# Shaping a minibinder for a ferritin-like protein

The surface this binder covers is built mostly from helices, with a short stretch of loop at one edge. It carries many aspartates and glutamates, along with some nonpolar side chains. It belongs to our target, a DNA-binding ferritin-like protein from Lactobacillales.

Target sequence: MKFERTKEILNQLVADLSQFAAVIHQAHWYMRGPEFLTLHPMMDDYMDEINDQLDEIAERLVALDGSPYSTLQEFADHTGIKDEVGTWDRSMNERLETLVSGYRYLADLYQKGIEASGEEGDDATQDVFIAYKRDIEKNIWMIQAELGHAPNNDPAQ

The starting binder has 70 residues, arranged as two helices joined by a loop.

Starting sequence: KTAAQRRQKAIAWTRLRLNMPREHLADANDPNSPRAQLGDNGSPYSRAKRARWARRRIRRALRYLRELEQ

Every structure and effect on binding here is a computed judgment from a modelled interface, not a measurement. Each design makes changes to the running best, initially the starting binder.

## 1. Positions 45 and 57

Problem: What does p.Tyr45Ala + p.Arg57Phe do?

Solution: Predicted affinity falls sharply, and no reliable binding mode emerges. In the starting binder's second helix, Tyr45 hydrogen-bonds to target Glu59, while Arg57 rests against target Glu49 and forms a salt bridge with Asp52. Neither replacement can supply those polar interactions.

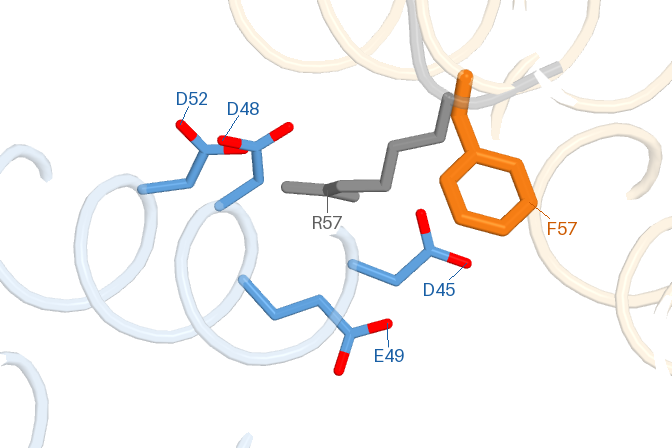
The p.Arg57Phe change, overlaid on the earlier pose near target Glu49 and Asp52, with the old side chain gray, the new one orange and target residues blue. The close-ups each come from a single predicted structure, whose polar contacts are dashed; a bond that most other predictions lack is treated as absent in the text.

## 2. Positions 9 and 57

Problem: How does p.Lys9Ile + p.Arg57Phe fare?

Solution: This is expected to be a much weaker binder, with no dependable pose. Lys9, in the first helix, normally pairs with target Glu35 and Glu146. Both changes remove positive charge facing acidic residues, a plausible cause.

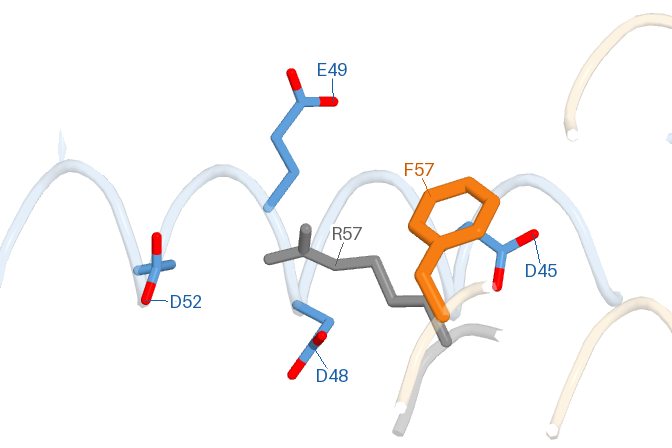
The p.Arg57Phe change near target Asp45, Glu49 and Asp52.

## 3. Positions 7 and 38

Problem: What follows from p.Arg7Thr + p.Leu38Ile?

Solution: The predicted effect is strongly negative, leaving the binder's placement uncertain. Arg7 only grazes target Leu37, while Leu38, in the loop, lies against target Asp127. Isoleucine branches closer to the backbone and may fit poorly, though either change could be responsible.

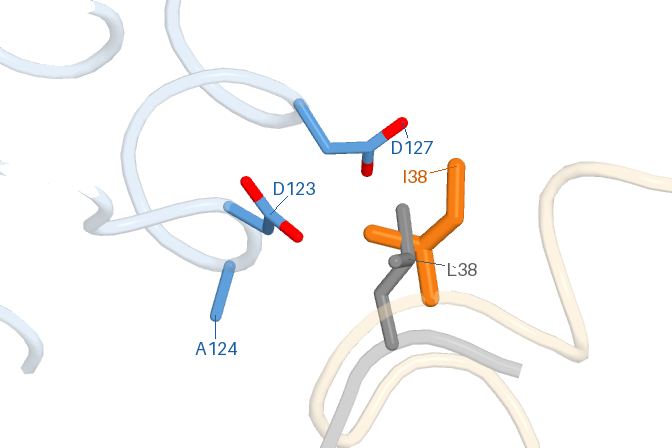
The p.Leu38Ile change beside target Ala124 and Asp127.

## 4. Positions 17 and 38

Problem: Where does p.Arg17Tyr + p.Leu38Ile lead?

Solution: The pair is predicted to be very damaging, and the model settles on no pose. Arg17, in the first helix, contacts target Pro41 and Met42 and pairs with Asp45. A rigid ring may be awkward there, but the loop change clouds the reading.

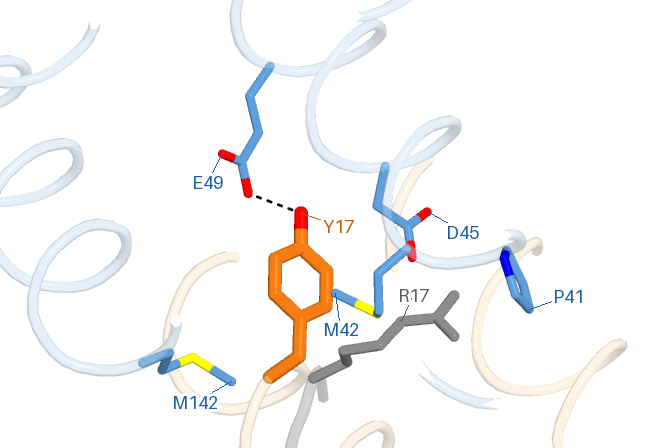
The p.Arg17Tyr change near target Pro41, Met42 and Asp45.

## 5. Positions 24 and 53

Problem: What happens with p.His24Asn + p.Trp53Leu?

Solution: Predicted affinity drops steeply, without a trustworthy complex. His24 originally hydrogen-bonds to target Asp135, and Trp53 lies across target Asp52 and Asp55. Asparagine may fall short of its partner, and leucine offers carboxylates nothing polar.

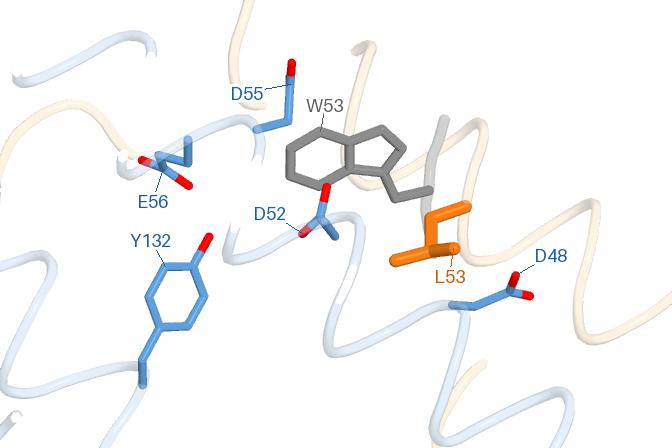
The p.Trp53Leu change beside target Asp52 and Asp55.

## 6. Positions 7 and 9

Problem: What is the effect of p.Arg7Lys + p.Lys9Arg?

Solution: The design is expected to be a weaker binder. Arg9 keeps the salt bridges to target Glu35 and Glu146 but lacks lysine's packing against Glu35, and Lys7 makes no lasting contact. Preserving charge seems insufficient here.

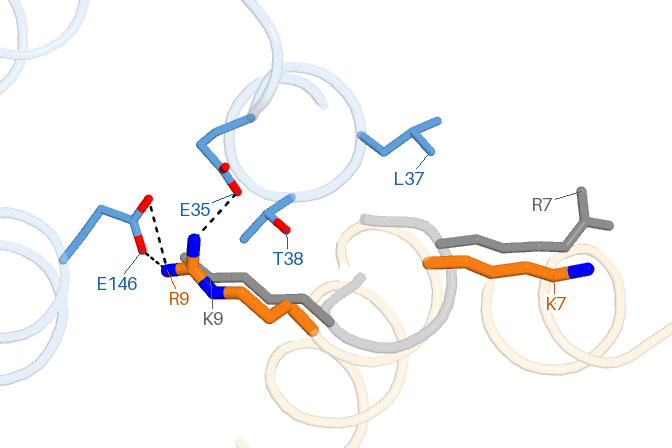
The p.Arg7Lys and p.Lys9Arg changes near target Glu35, Leu37 and Glu146.

## 7. Positions 6 and 38

Problem: How does the binder respond to p.Arg6His + p.Leu38Met?

Solution: The predicted effect is heavily negative. His6, like arginine, touches target Pro34 and hydrogen-bonds to its backbone, and Met38 still meets target Asp127. Binder Arg35 stops packing against Asp127, but that hardly explains so large a fall.

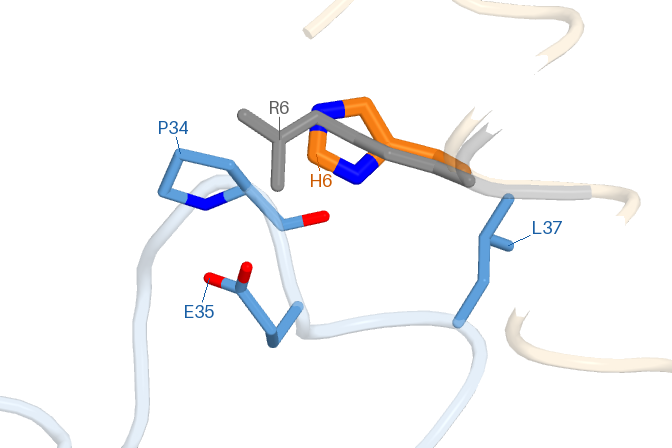
The p.Arg6His change beside target Pro34 and Glu35.

## 8. Positions 10 and 38

Problem: What comes of p.Ala10Glu + p.Leu38Phe?

Solution: A far weaker binder is expected, and its position is unresolved. Ala10 sits against target Leu37, where glutamate would add bulk and charge beside a nonpolar partner. Phenylalanine may also crowd the loop.

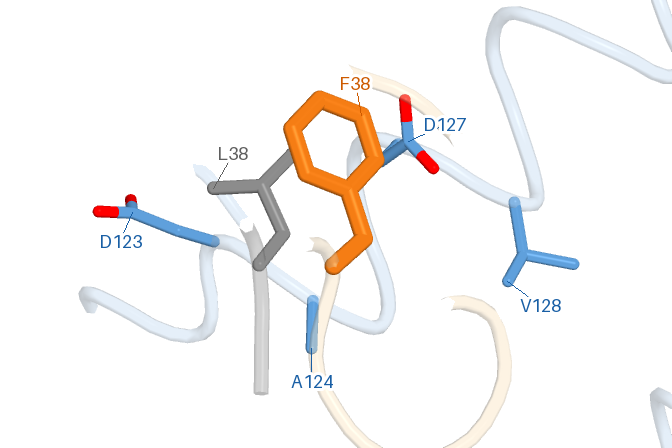
The p.Leu38Phe change, overlaid on the earlier pose near target Ala124, Asp127 and Val128.

## 9. Positions 1 and 64

Problem: What does p.Lys1Met + p.Tyr64Glu bring?

Solution: Predicted affinity plunges, and no convincing pose remains. Lys1 only brushes target Glu35, but Tyr64, late in the second helix, leans on target Pro41 and hydrogen-bonds to the Leu37 backbone. Glutamate would lose the ring and could be repelled by this acidic face.

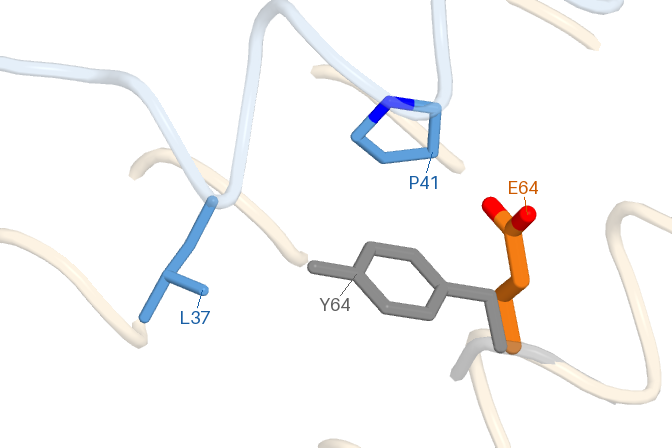
The p.Tyr64Glu change near target Leu37 and Pro41.

## 10. Positions 16 and 38

Problem: How does p.Leu16Gln + p.Leu38Ile turn out?

Solution: It is predicted to be severely damaging, with no secure docking. Leu16 lightly contacts target Met142, a poor match for polar glutamine. Isoleucine at 38 has now accompanied several large losses, making it suspect, although it is never tested alone.

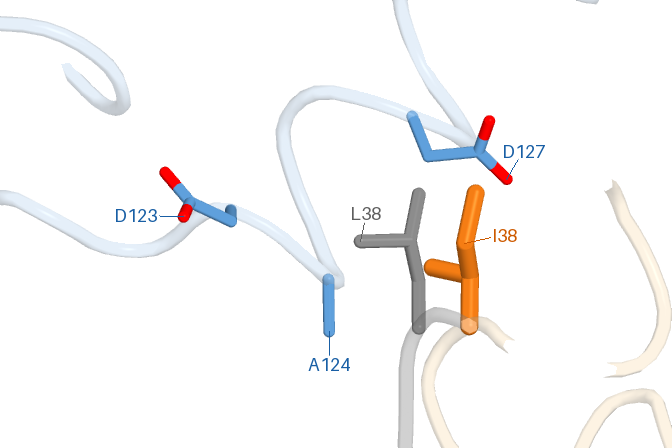
The p.Leu38Ile change near target Asp123, Ala124 and Asp127.

## 11. Positions 16 and 56

Problem: What results from p.Leu16Phe + p.Arg56Lys?

Solution: Predicted affinity falls a long way. Yet Phe16 packs against target Met142, and Lys56 pairs with target Asp48, where the old side chains made only glancing contact. Binder Trp53 also gains a hydrogen bond to target Asp52. These contacts leave the loss unexplained.

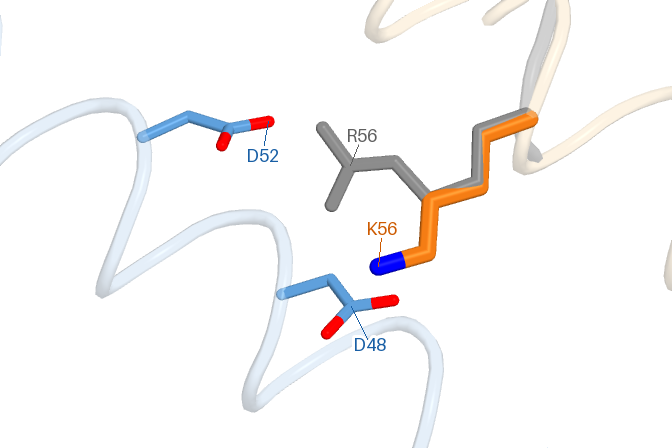
The p.Arg56Lys change beside target Asp48 and Asp52.

## 12. Positions 1 and 20

Problem: What happens under p.Lys1Arg + p.Met20Arg?

Solution: The predicted effect is markedly negative. Arg1 pairs with target Glu35. Where Met20 rested on target Asp135 and Lys138, Arg20 forms salt bridges with Glu49 and Asp135 and hydrogen-bonds to Asn139.

Meanwhile, binder Glu23 loses target Lys138, and binder Arg17 and Arg35 stop packing on target Met42 and Asp127, respectively. The bulky new group at 20 may unsettle its neighbors.

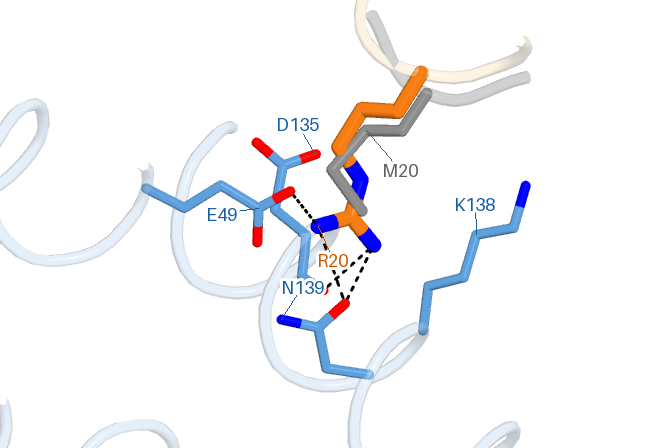
The p.Met20Arg change among target Glu49, Asp135, Lys138 and Asn139.

## 13. Positions 6 and 53

Problem: Where does p.Arg6Tyr + p.Trp53Arg take the binder?

Solution: Predicted affinity rises, and this becomes the running best. Tyr6 gives up the hydrogen bond to target Pro34 but packs against both Pro34 and Glu35. Arg53 forms salt bridges with target Asp52 and Asp55, which tryptophan merely covered. A ring against proline and a cation against aspartates both make sense, so either could drive the gain.

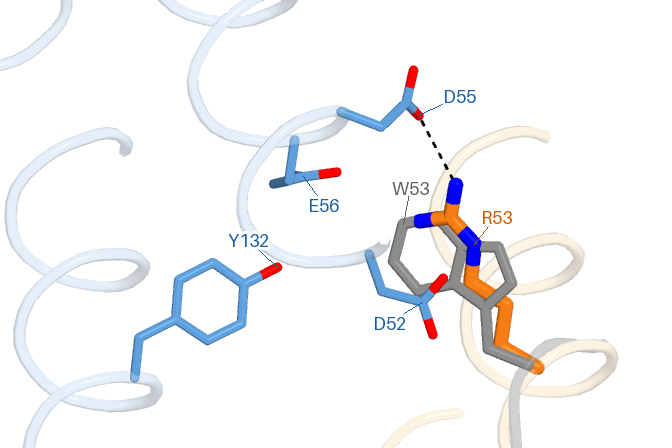
The p.Trp53Arg change beside target Asp52 and Asp55.

## 14. Positions 16 and 41

Problem: How does p.Leu16Gly + p.Asn41Asp compare?

Solution: It is expected to be a much weaker binder. Gly16 loses leucine's contact with target Met142, and binder Trp13 slips off Met142 and Glu146. In the loop, Asp41 loses asparagine's hydrogen bonds to target Asp127 and the Ala124 backbone. Glycine may loosen the helix, while aspartate replaces a hydrogen-bond donor with negative charge.

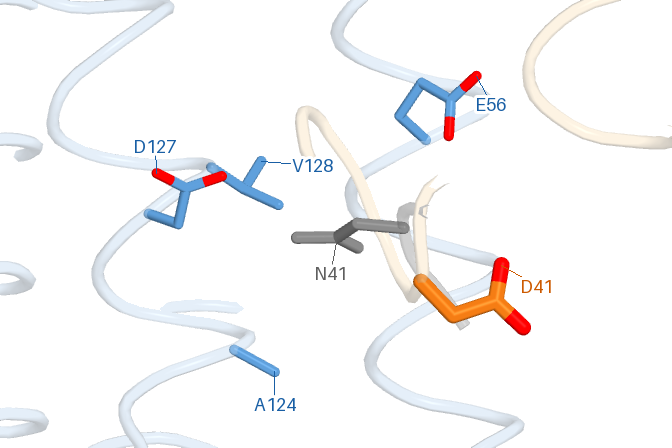
The p.Asn41Asp change near target Ala124 and Asp127.

## 15. Positions 38 and 49

Problem: What does p.Leu38Ala + p.Lys49Ser do?

Solution: The pair is predicted to be damaging. Ser49 loses lysine's salt bridges to target Asp55 and Glu59. Ala38 touches target Ala124 instead of Asp127, binder Arg35 trades Asp127 for target Glu56, and binder Asn41 releases the Ala124 backbone. The shorter side chain at 38 may let the loop shift.

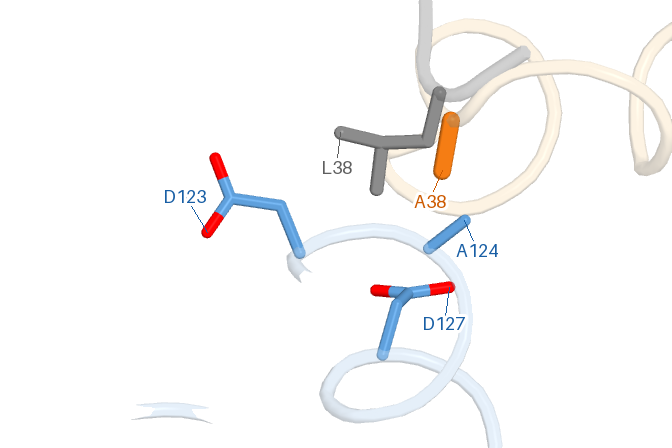
The p.Leu38Ala change beside target Ala124 and Asp127.

## 16. Positions 29 and 34

Problem: What follows from p.Asn29Leu + p.Pro34Arg?

Solution: The predicted effect is positive, making this the running best. Neither old residue holds the target, nor does Leu29. Arg34, however, reaches from the loop to pair with target Asp127, while binder Asn41 loses its hydrogen bond there. The salt bridge is a likely contributor, though leucine might help by stabilizing the first helix.

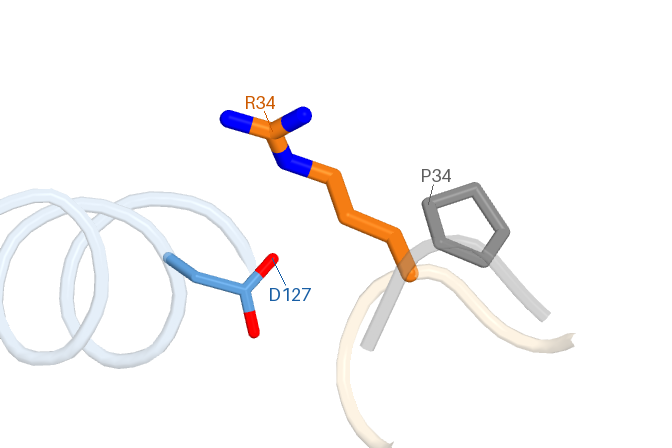
The p.Pro34Arg change beside target Asp127.

## 17. Positions 23 and 57

Problem: How does p.Glu23Val + p.Arg57Glu fare?

Solution: Predicted affinity falls drastically, and the pose becomes unreliable. In the running best, Glu23 pairs with target Lys138 and Arg57 with target Glu49. Valine cannot keep the first bridge, and glutamate probably turns the second into repulsion.

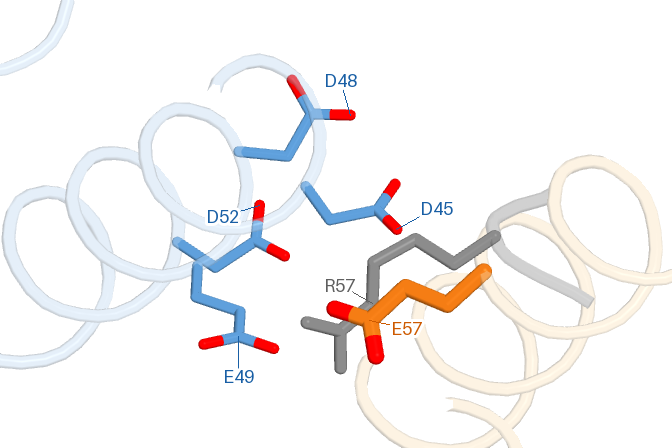
The p.Arg57Glu change among target Asp45, Asp48, Glu49 and Asp52.

## 18. Positions 17 and 20

Problem: What comes of p.Arg17Leu + p.Met20Lys?

Solution: The pair is predicted to be advantageous and is carried forward. Leu17 packs against target Met42 and Asp45, and binder Arg57 takes over the salt bridge to Asp45. Lys20 retains methionine's packing on target Asp135 and Lys138, pairs with Glu49, and hydrogen-bonds to Asn139 and the Asp135 backbone.

Slimmer lysine may fit better than the arginine of design 12, but the accompanying changes differ, so this remains an inference.

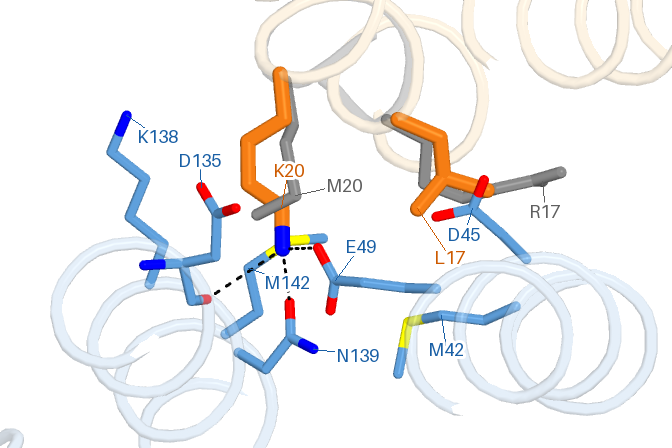
The p.Arg17Leu and p.Met20Lys changes near target Met42, Asp45, Glu49, Asp135 and Asn139.

## What this target wants

Design 18 is the overall best, carrying p.Arg6Tyr + p.Arg17Leu + p.Met20Lys + p.Asn29Leu + p.Pro34Arg + p.Trp53Arg. Its interface is modelled with confidence, and it is expected to be a far stronger binder than the start.

Final sequence: KTAAQYRQKAIAWTRLLLNKPREHLADALDPNSRRAQLGDNGSPYSRAKRARRARRRIRRALRYLRELEQ

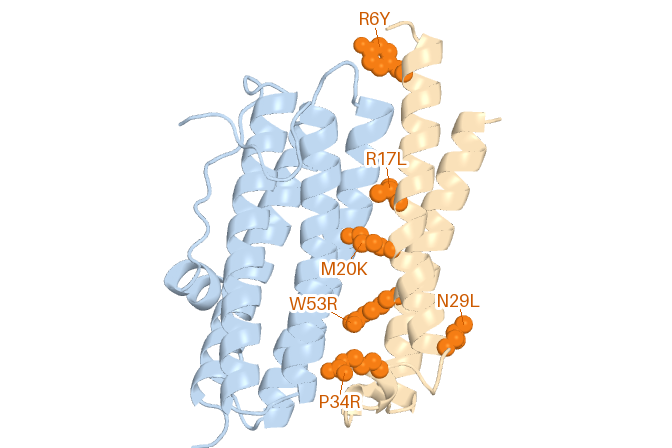
The final complex, with the target pale blue, the binder pale orange and side chains that differ from the start as orange spheres.

The predictions favor long, positive side chains facing the target's acids. Binder Lys49, Arg53, Arg56, Arg57 and Arg60 line the stretch from target Asp44 to Glu59. Binder Lys9 and Lys20 engage acids from the first helix, and Arg34 and Arg35 hold target Asp127. Binder Glu23 supplies the opposite charge for target Arg134 and Lys138.

They also favor nonpolar packing, with binder Trp13, Leu16 and Leu17 over the patch formed by target Met42 and Met142, and tyrosines at 6 and 64 against target prolines. Small Ala10, loop Leu38 and the hydrogen-bonding His24 and Asn41 complete the fit.

Because changes always come in pairs, the cautions are provisional. The predictions argue against removing the positive charge at 9, 49 or 57, placing acids at 10, 41, 57 or 64, and replacing leucine at 16 or 38. Even an added salt bridge can accompany weaker predicted binding, so check what happens to the contacts around it.